The target is a DUF3293 domain-containing protein from bacteria, and the binder is a 90-residue helical miniprotein. Every structure here is a computed model, and every verdict on binding is a prediction drawn from the modelled interface, not a measurement.

Target sequence: MSSLPDVYFQTRFRSSAPVLQWPKAFAIVTAWPTTGEIWSEEEIQIQAKRLQEVLKQRDAWRAELTGYSPEDGHAEPGWAVELNFDEACTLGLFFRQHALYWVVEDQLFVSLCDSERQPVLVGSFRDKLDRNF
Starting binder sequence: GVELQGMDIEEIIEALKSIAKEMAEKSGNSNFDLDLLLIDEAFKEIESGDNKEEVEEELEILLRILVDIMKKSGIDDEEFIEFLQEFLQQ

The two are predicted to dock like this:
Amino acid sequence: MSSLPDVYFQTRFRSSAPVLQWPKAFAIVTAWPTTGEIWSEEEIQIQAKRLQEVLKQRDAWRAELTGYSPEDGHAEPGWAVELNFDEACTLGLFFRQHALYWVVEDQLFVSLCDSERQPVLVGSFRDKLDRNF
Amino acid sequence: GVELQGMDIEEIIEALKSIAKEMAEKSGNSNFDLDLLLIDEAFKEIESGDNKEEVEEELEILLRILVDIMKKSGIDDEEFIEFLQEFLQQ
């Protein structure tokens, strides 16, 4: 009984640089407004900087990764980051995210960040990644 | 019931931060480093902010992080609810 919008299942990803080896499991997170919120450009940059600094202090493997809608091109710069699932959801809550993406051995999932967190299979991560055609 | 009005937000925040730290330490789980780091970030914003809406939003985030820590620590729901009632409803 998922209440996740259909748009979450259509999201694609692109990276600014090649990733030679993806971890076995990782999360895809962002600090950009997602659930219909509209922030000023300054607030977006402040939150994006907060996220980058938090990830730096956490000192986990990470790579820049942008999620975007192929229909209208809306894009949210973010990160692939090696965190466990519960850590990633907490990070999402902190940055006011409704949902996040979770990848395990090329299987891409989407999940709510809150207490109703439950991974729902989307498909192959490589199929949704531009650089893997 | 007594309703919570005019409570010192700084006192509430300090209490919540202390509880989160105590819960993390008592669990013995080293996986709380990110949680504690995020609590510190939320507290910095609350201390620097004079905007009532921003403080309320950060307080909500802090409460969500506390709930997350409780669930990770295996702390009893009744124990957590009793604690919240003591601080929020007086």

The chemical problem is a mixed surface. The target offers a greasy strip, Val54, Leu91, Leu93 and Phe94, with Thr90 beside it. Around this strip lie charges of both signs: Arg50, Arg58, Arg96 and Arg117 on one side of the ledger, Glu53, Asp86 and Glu87 on the other. A binder has to cover the grease while giving each nearby charge a suitable partner. The starting design does this with its second and third helices.

Trial 1 makes two mutations, Leu38→Glu and Ile61→Thr. In the starting design, Leu38 on helix 2 packs against target Val54, Thr90, Leu91 and Phe94, and Ile61 on helix 3 rests on target Phe94 and Arg96. The double mutation is predicted to leave the binder's hold on the target much looser than in the working design, which stays unchanged. Neither new side chain settles into a position that can be read with confidence. A likely reason is that Glu38 brings a negative charge to a greasy patch, though the share owed to Thr61 can't be separated.

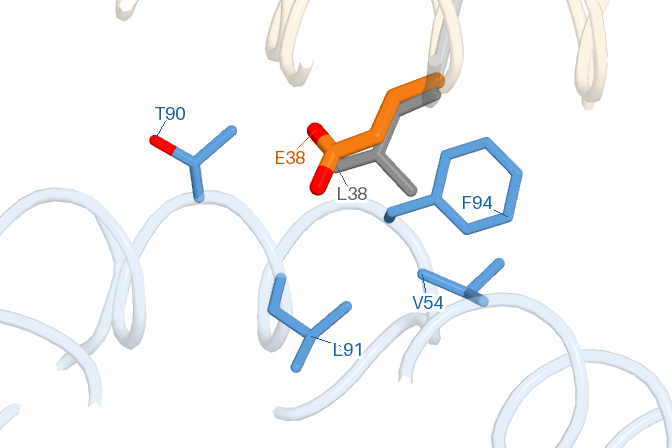
Close-up of Leu38→Glu laid onto the earlier design's pose, old side chain gray, new one orange, with target Val54, Thr90, Leu91 and Phe94 in blue. In every panel, a dashed line is a polar contact in that particular model; only those that persist from model to model count as bonds in the text.

Trial 2 pairs Asp68→Glu with Lys71→Asp, both on helix 3. Asp68 hydrogen-bonds to target Thr90 and forms a salt bridge with target Arg117; Lys71 only grazes target Ser115. Carrying both mutations, the binder is predicted to bind about like the working design, which is kept. Glu68 retains the salt bridge to Arg117 and touches Leu93, but gives up the hydrogen bond to Thr90. Asp71 finds no lasting partner. Keeping the negative charge opposite Arg117 probably matters more here than the acid's exact length.

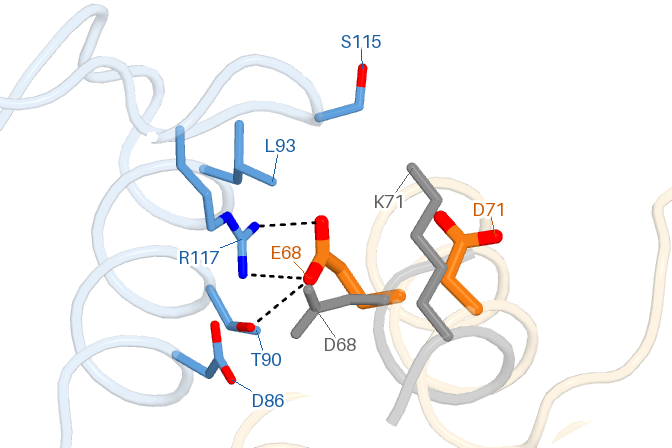
Close-up of Asp68→Glu and Lys71→Asp, with target Asp86, Thr90, Leu93, Ser115 and Arg117.

Trial 3 combines Leu34→His with Ile61→Leu. Leu34, on helix 2, packs on target Arg58, Leu83 and Glu87; Ile61 is still against Phe94 and Arg96. It would seem, from the prediction, that the pair leaves affinity for the target about where it was, and the working design stands. His34 now hydrogen-bonds to Arg58 and to the backbone of Glu87, while Leu61 keeps Phe94 but not Arg96. Elsewhere, binder Glu57 loses its salt bridge with Arg96. Position 34 has polar and charged neighbors, so a polar ring can plausibly replace a greasy chain there.

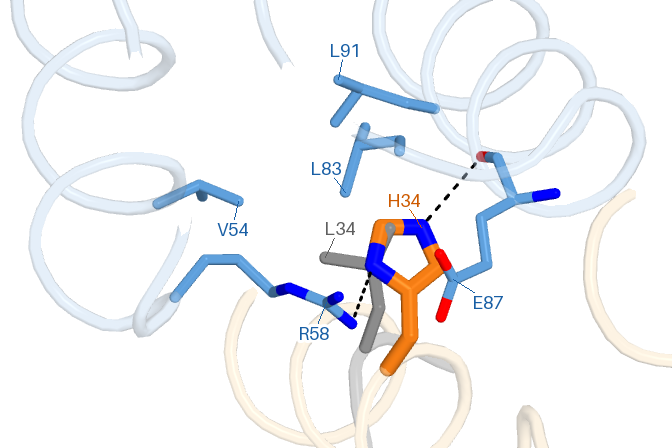
Close-up of Leu34→His, with target Val54, Arg58, Leu83, Glu87 and Leu91.

Trial 4 takes Asn31→Ala on helix 2 together with Glu58→Asp on helix 3. Asn31 makes only slight contact with target Asn84 and Glu87, whereas Glu58 forms a salt bridge with target Arg50. With both mutations, the predicted hold of the binder on the target loosens, and the working design is retained. Neither replacement has a dependable modelled position. Asp58 keeps the charge on a shorter chain and Ala31 loses its polar group; either could contribute, and this trial can't say which does.

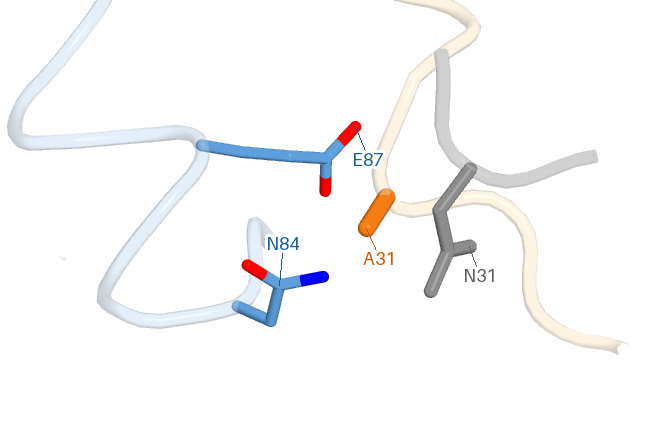
Close-up of Asn31→Ala, with target Asn84 and Glu87.

Trial 5 returns to position 38 with a single mutation, Leu38→Ala. The leucine being replaced still covers Val54, Thr90, Leu91 and Phe94. What is modelled in this case appears to impair binding to the target severely, so leucine stays in the working design. The model gives no trustworthy placement for Ala38. Since alanine is uncharged, charge can't be the explanation this time; the likely fault is size, as a single methyl group fills far less of the space against the greasy strip.

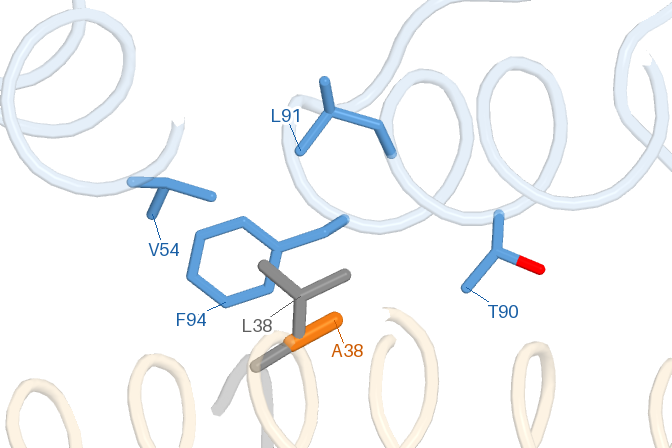
Close-up of Leu38→Ala, with target Val54, Thr90, Leu91 and Phe94.

Trial 6 is Leu37→Gln, one residue earlier on helix 2. Leu37 packs on target Gln57, away from the greasiest part of the site. The mutation is predicted to leave the binder's hold on the target much as it was in the working design, which does not change. Gln37 hydrogen-bonds to Gln57 and to the backbone of Val54. A polar side chain beside a polar neighbor probably recovers about what the lost leucine contact was worth.

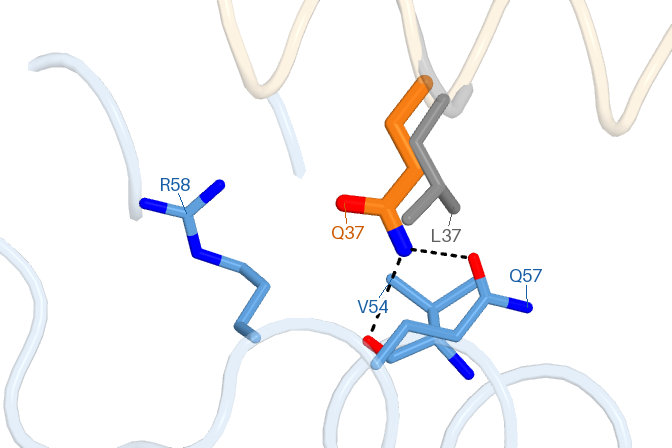
Close-up of Leu37→Gln, with target Val54, Gln57 and Arg58.

Trial 7 is Lys72→Arg on helix 3. The lysine lies against target Asp86, its opposite in charge. Carrying Arg72, the binder is predicted to bind far better than the working design, and Arg72 is carried forward. The arginine keeps its contact with Asp86 and adds a hydrogen bond to Thr90, although it also sits near the like charge of Arg117. Binder Glu41, Ile65 and Ile69 gain contacts with Arg50, Leu93 and Thr90 respectively. The probable benefit is that arginine keeps the positive charge and offers more hydrogen-bonding groups than lysine.

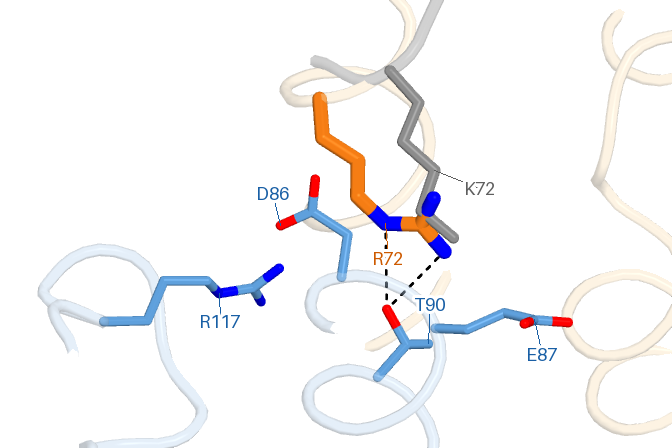
Close-up of Lys72→Arg, with target Asp86, Glu87, Thr90 and Arg117.

Trial 8, built on the Arg72 design, is Ile65→Trp. Ile65, in helix 3, packs on target Thr90, Leu93 and Phe94. It would seem that this mutation leaves predicted affinity for the target much lower, and the isoleucine stays. Trp65 has no reliable modelled position. Tryptophan is greasy and aromatic, which might look attractive beside Phe94, but it is much larger than isoleucine and probably doesn't fit the space available.

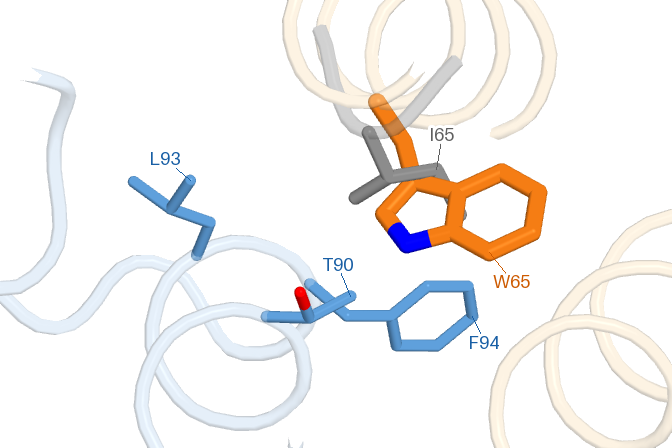
Close-up of Ile65→Trp, with target Thr90, Leu93 and Phe94.

Trial 9 joins Glu54→Trp to Glu58→Asp on helix 3. Glu54 has no steady contact with the target; Glu58 holds its salt bridge to Arg50. With the two mutations together, the predicted hold on the target loosens greatly, and the working design remains. Trp54 reaches target Glu43, and Asp58 pairs with Arg96 instead of Arg50. Binder Glu41 also loses its packing on Arg50, while Ile65 and Asp68 lose contact with Leu93. The new tryptophan contact evidently doesn't make up for the disturbance, but the two mutations can't be judged apart.

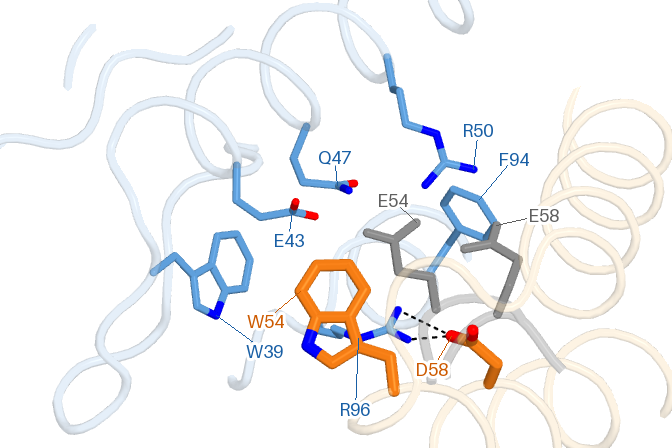
Close-up of Glu58→Asp and Glu54→Trp, with target Trp39, Glu43, Gln47, Arg50, Phe94 and Arg96.

Trial 10 pairs Leu34→Ile with Asp68→Glu. Leu34 now packs on Arg58, Leu83, Glu87 and Leu91; Asp68 bonds to Thr90, touches Leu93 and bridges to Arg117. What is modelled here appears to leave binding to the target essentially unaffected, and the working design is kept. Ile34 gives up only Leu91. Glu68 again keeps Arg117 and Leu93 without the Thr90 hydrogen bond. Both replacements preserve the character of the original, greasy for greasy and acid for acid, which likely explains the small effect.

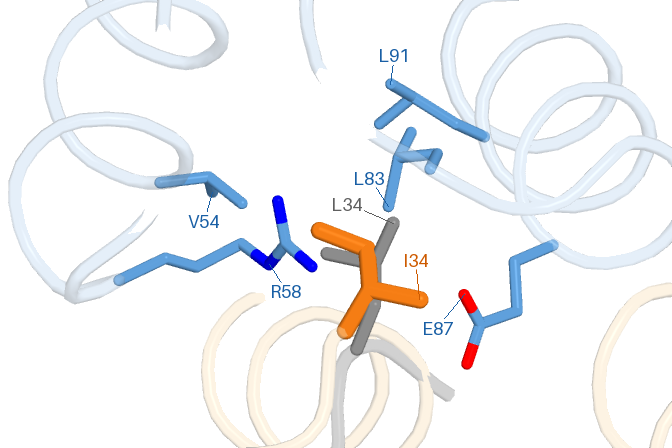
Close-up of Leu34→Ile, with target Val54, Arg58, Leu83, Glu87 and Leu91.

Trial 11 is Ile65→Met, at the site that packs on Thr90, Leu93 and Phe94. The mutation is predicted to leave the binder's hold on the target far looser than in the working design, so isoleucine remains. Met65 keeps only Phe94. Binder Glu58 gains a salt bridge with Arg96, while Glu41 loses its packing on Arg50. Methionine is greasy and not much different in bulk, so the likelier problem is shape: its unbranched chain covers less of this patch.

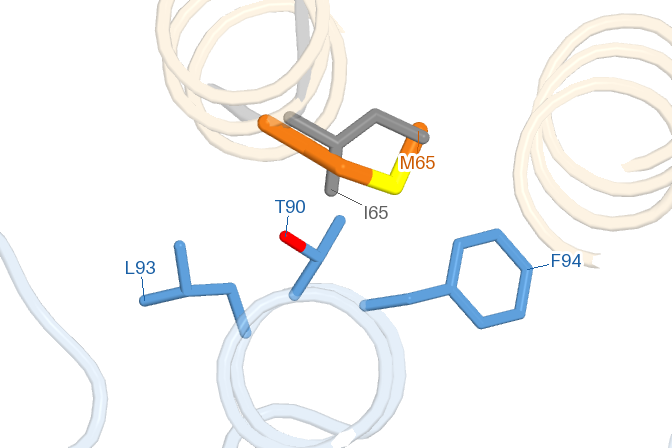
Close-up of Ile65→Met, with target Thr90, Leu93 and Phe94.

Trial 12 makes two mutations on helix 2, Asp35→Leu and Glu45→Tyr. Asp35 scarcely meets Thr90, and Glu45 has only a light touch on Arg50. Carrying both, the binder is predicted to bind far better than the working design, and both are carried forward. Tyr45 packs on target Ile46 and Arg50 and hydrogen-bonds to Gln47; Leu35 has no steady contact. Binder Ser30 and Asn31 gain hydrogen bonds to Glu87 and to the backbone of Asp86, though Leu34 loses several contacts. An aromatic ring with a polar end suits that mixed trio, but the pair was never split, so the credit stays shared.

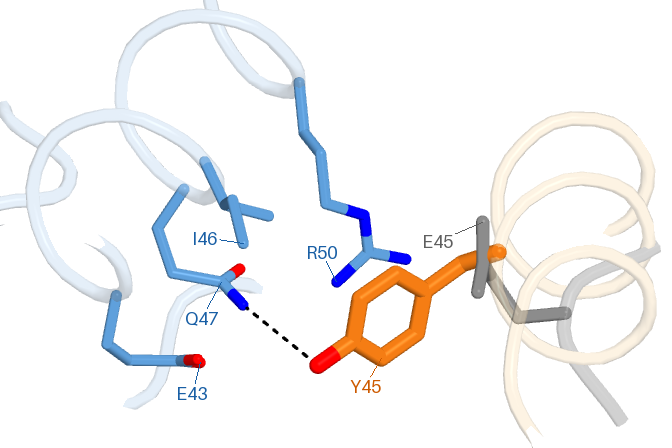
Close-up of Glu45→Tyr, with target Glu43, Ile46, Gln47 and Arg50.

Trial 13, on this new working design, combines Glu41→Asp with Ile61→Val. Glu41 packs on Arg50, Val54 and Phe94 and forms a salt bridge with Arg50; Ile61 packs on Leu93 and Phe94. It would seem that predicted affinity stays about where it was, and the working design holds. Asp41 keeps the salt bridge but not Phe94, and Val61 keeps Phe94 but not Leu93. Each is a slightly shorter version of what it replaces, with its chemical character intact.

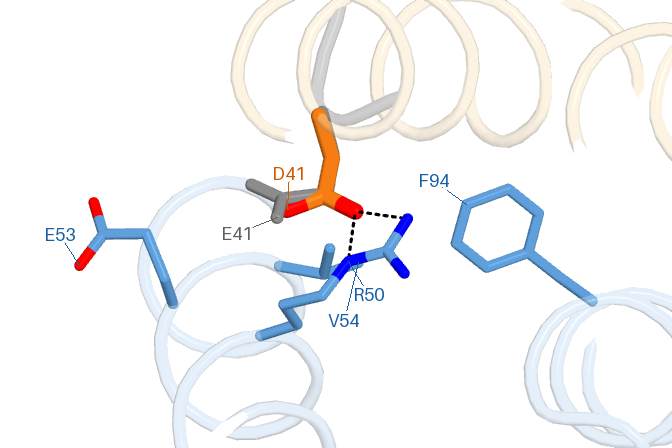
Close-up of Glu41→Asp, with target Arg50, Glu53, Val54 and Phe94.

Trial 14 sets Ser30→Pro beside Leu38→Gln. Ser30 hydrogen-bonds to Glu87, and Leu38 now packs on Val54 and Phe94. With both mutations, the predicted hold on the target is roughly unchanged, and neither is adopted. Pro30 makes only faint contact with Asn84 and Glu87. Gln38 stays against Phe94 and hydrogen-bonds to the backbone of Thr90. Glutamine is uncharged and longer than alanine, which may be why it is tolerated, although a gain at one position could be hiding a loss at the other.

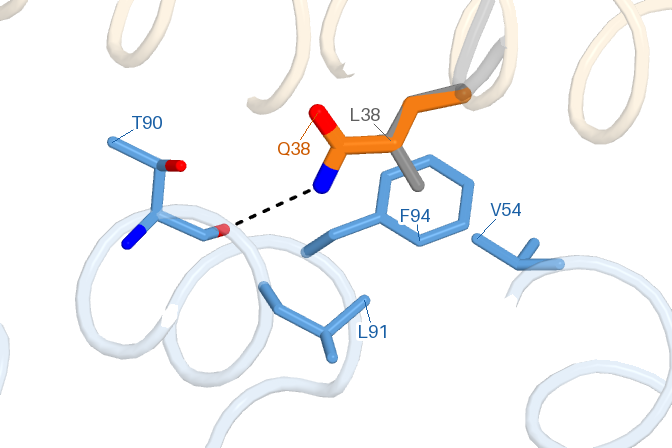
Close-up of Leu38→Gln, with target Val54, Thr90, Leu91 and Phe94.

Trial 15 tries Ser30→Lys with Leu38→Val, replacing the same hydrogen bond to Glu87 and the same packing on Val54 and Phe94. What is modelled appears to leave binding to the target largely unaffected, and the working design stays put. Val38 keeps both of its predecessor's contacts, as expected of a somewhat smaller greasy chain. Lys30 just brushes Glu87 despite the opposite charge. Tyr45 loses its hydrogen bond to Gln47, with no clear cost overall.

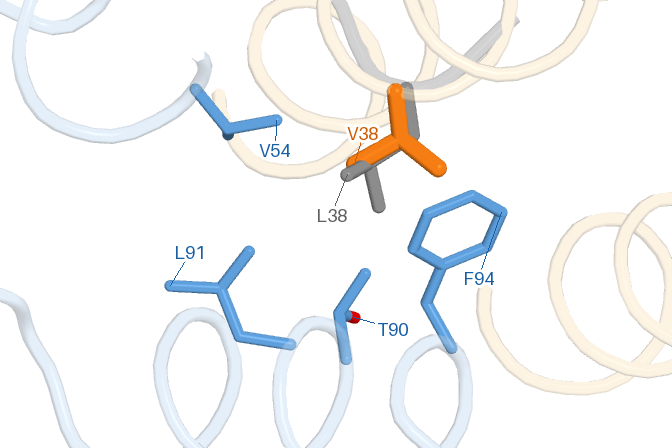
Close-up of Leu38→Val, with target Val54, Thr90, Leu91 and Phe94.

Trial 16 is Ile65→Pro, again where isoleucine covers Thr90, Leu93 and Phe94. The mutation is predicted to leave the hold on the target far looser than in the working design, which is kept. Pro65 has only weak contact with those three residues, and Asn31, Tyr45 and Glu58 each lose a polar contact. Proline is smaller than isoleucine and fits poorly within a helix, so both the packing and the helix that supports it probably suffer.

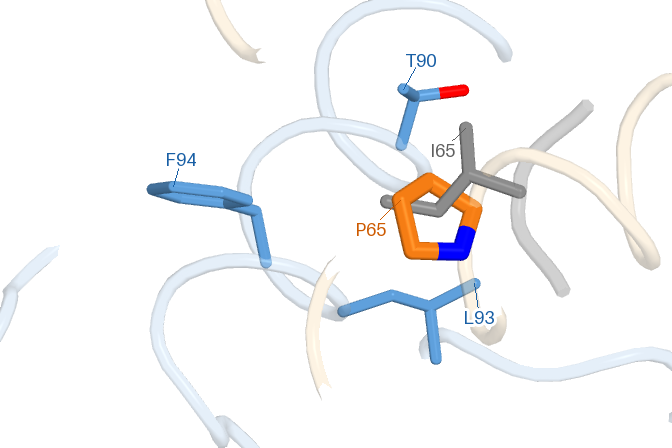
Close-up of Ile65→Pro, with target Thr90, Leu93 and Phe94.

The best design overall is therefore the one from trial 12, which differs from the start by Leu35, Tyr45 and Arg72 and is predicted to bind far better.

Final binder sequence: GVELQGMDIEEIIEALKSIAKEMAEKSGNSNFDLLLLLIDEAFKYIESGDNKEEVEEELEILLRILVDIMKRSGIDDEEFIEFLQEFLQQ

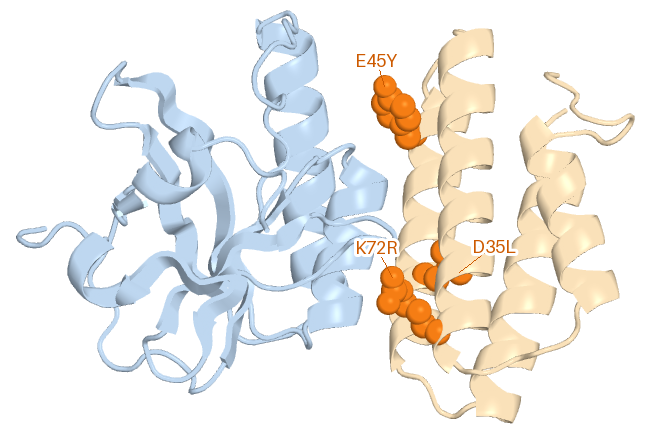
The whole final complex, target pale blue and binder pale orange, with the side chains that differ from the start as orange spheres.

What the predictions favor is a greasy center with matched charges around it. Position 65 is the strictest: isoleucine covers Thr90, Leu93 and Phe94, and tryptophan, methionine and proline each cost a great deal. Position 38 needs enough bulk against Val54 and Phe94. Alanine fails alone and glutamate fails in company, while valine and glutamine pass, though only beside a second mutation and in the later design. Position 61 accepts leucine or valine in pairs; threonine was seen only alongside Glu38, so its effect is unknown.

Around that center, acids belong opposite the target's arginines: position 41 facing Arg50, position 68 facing Arg117, and position 58 facing Arg50 and Arg96. Aspartate and glutamate both appear acceptable at 41 and 68. At 58, glutamate is the safer choice, since aspartate appears only in two weakened pairs. Arginine at 72 is the clearest single gain. Tyrosine at 45 is promising for Ile46, Gln47 and Arg50, but its benefit is not separated from that of Leu35. Positions 34 and 37 are more forgiving and take greasy or polar side chains. The main things to avoid are a charge or a very small side chain at 38, and any casual replacement of Ile65.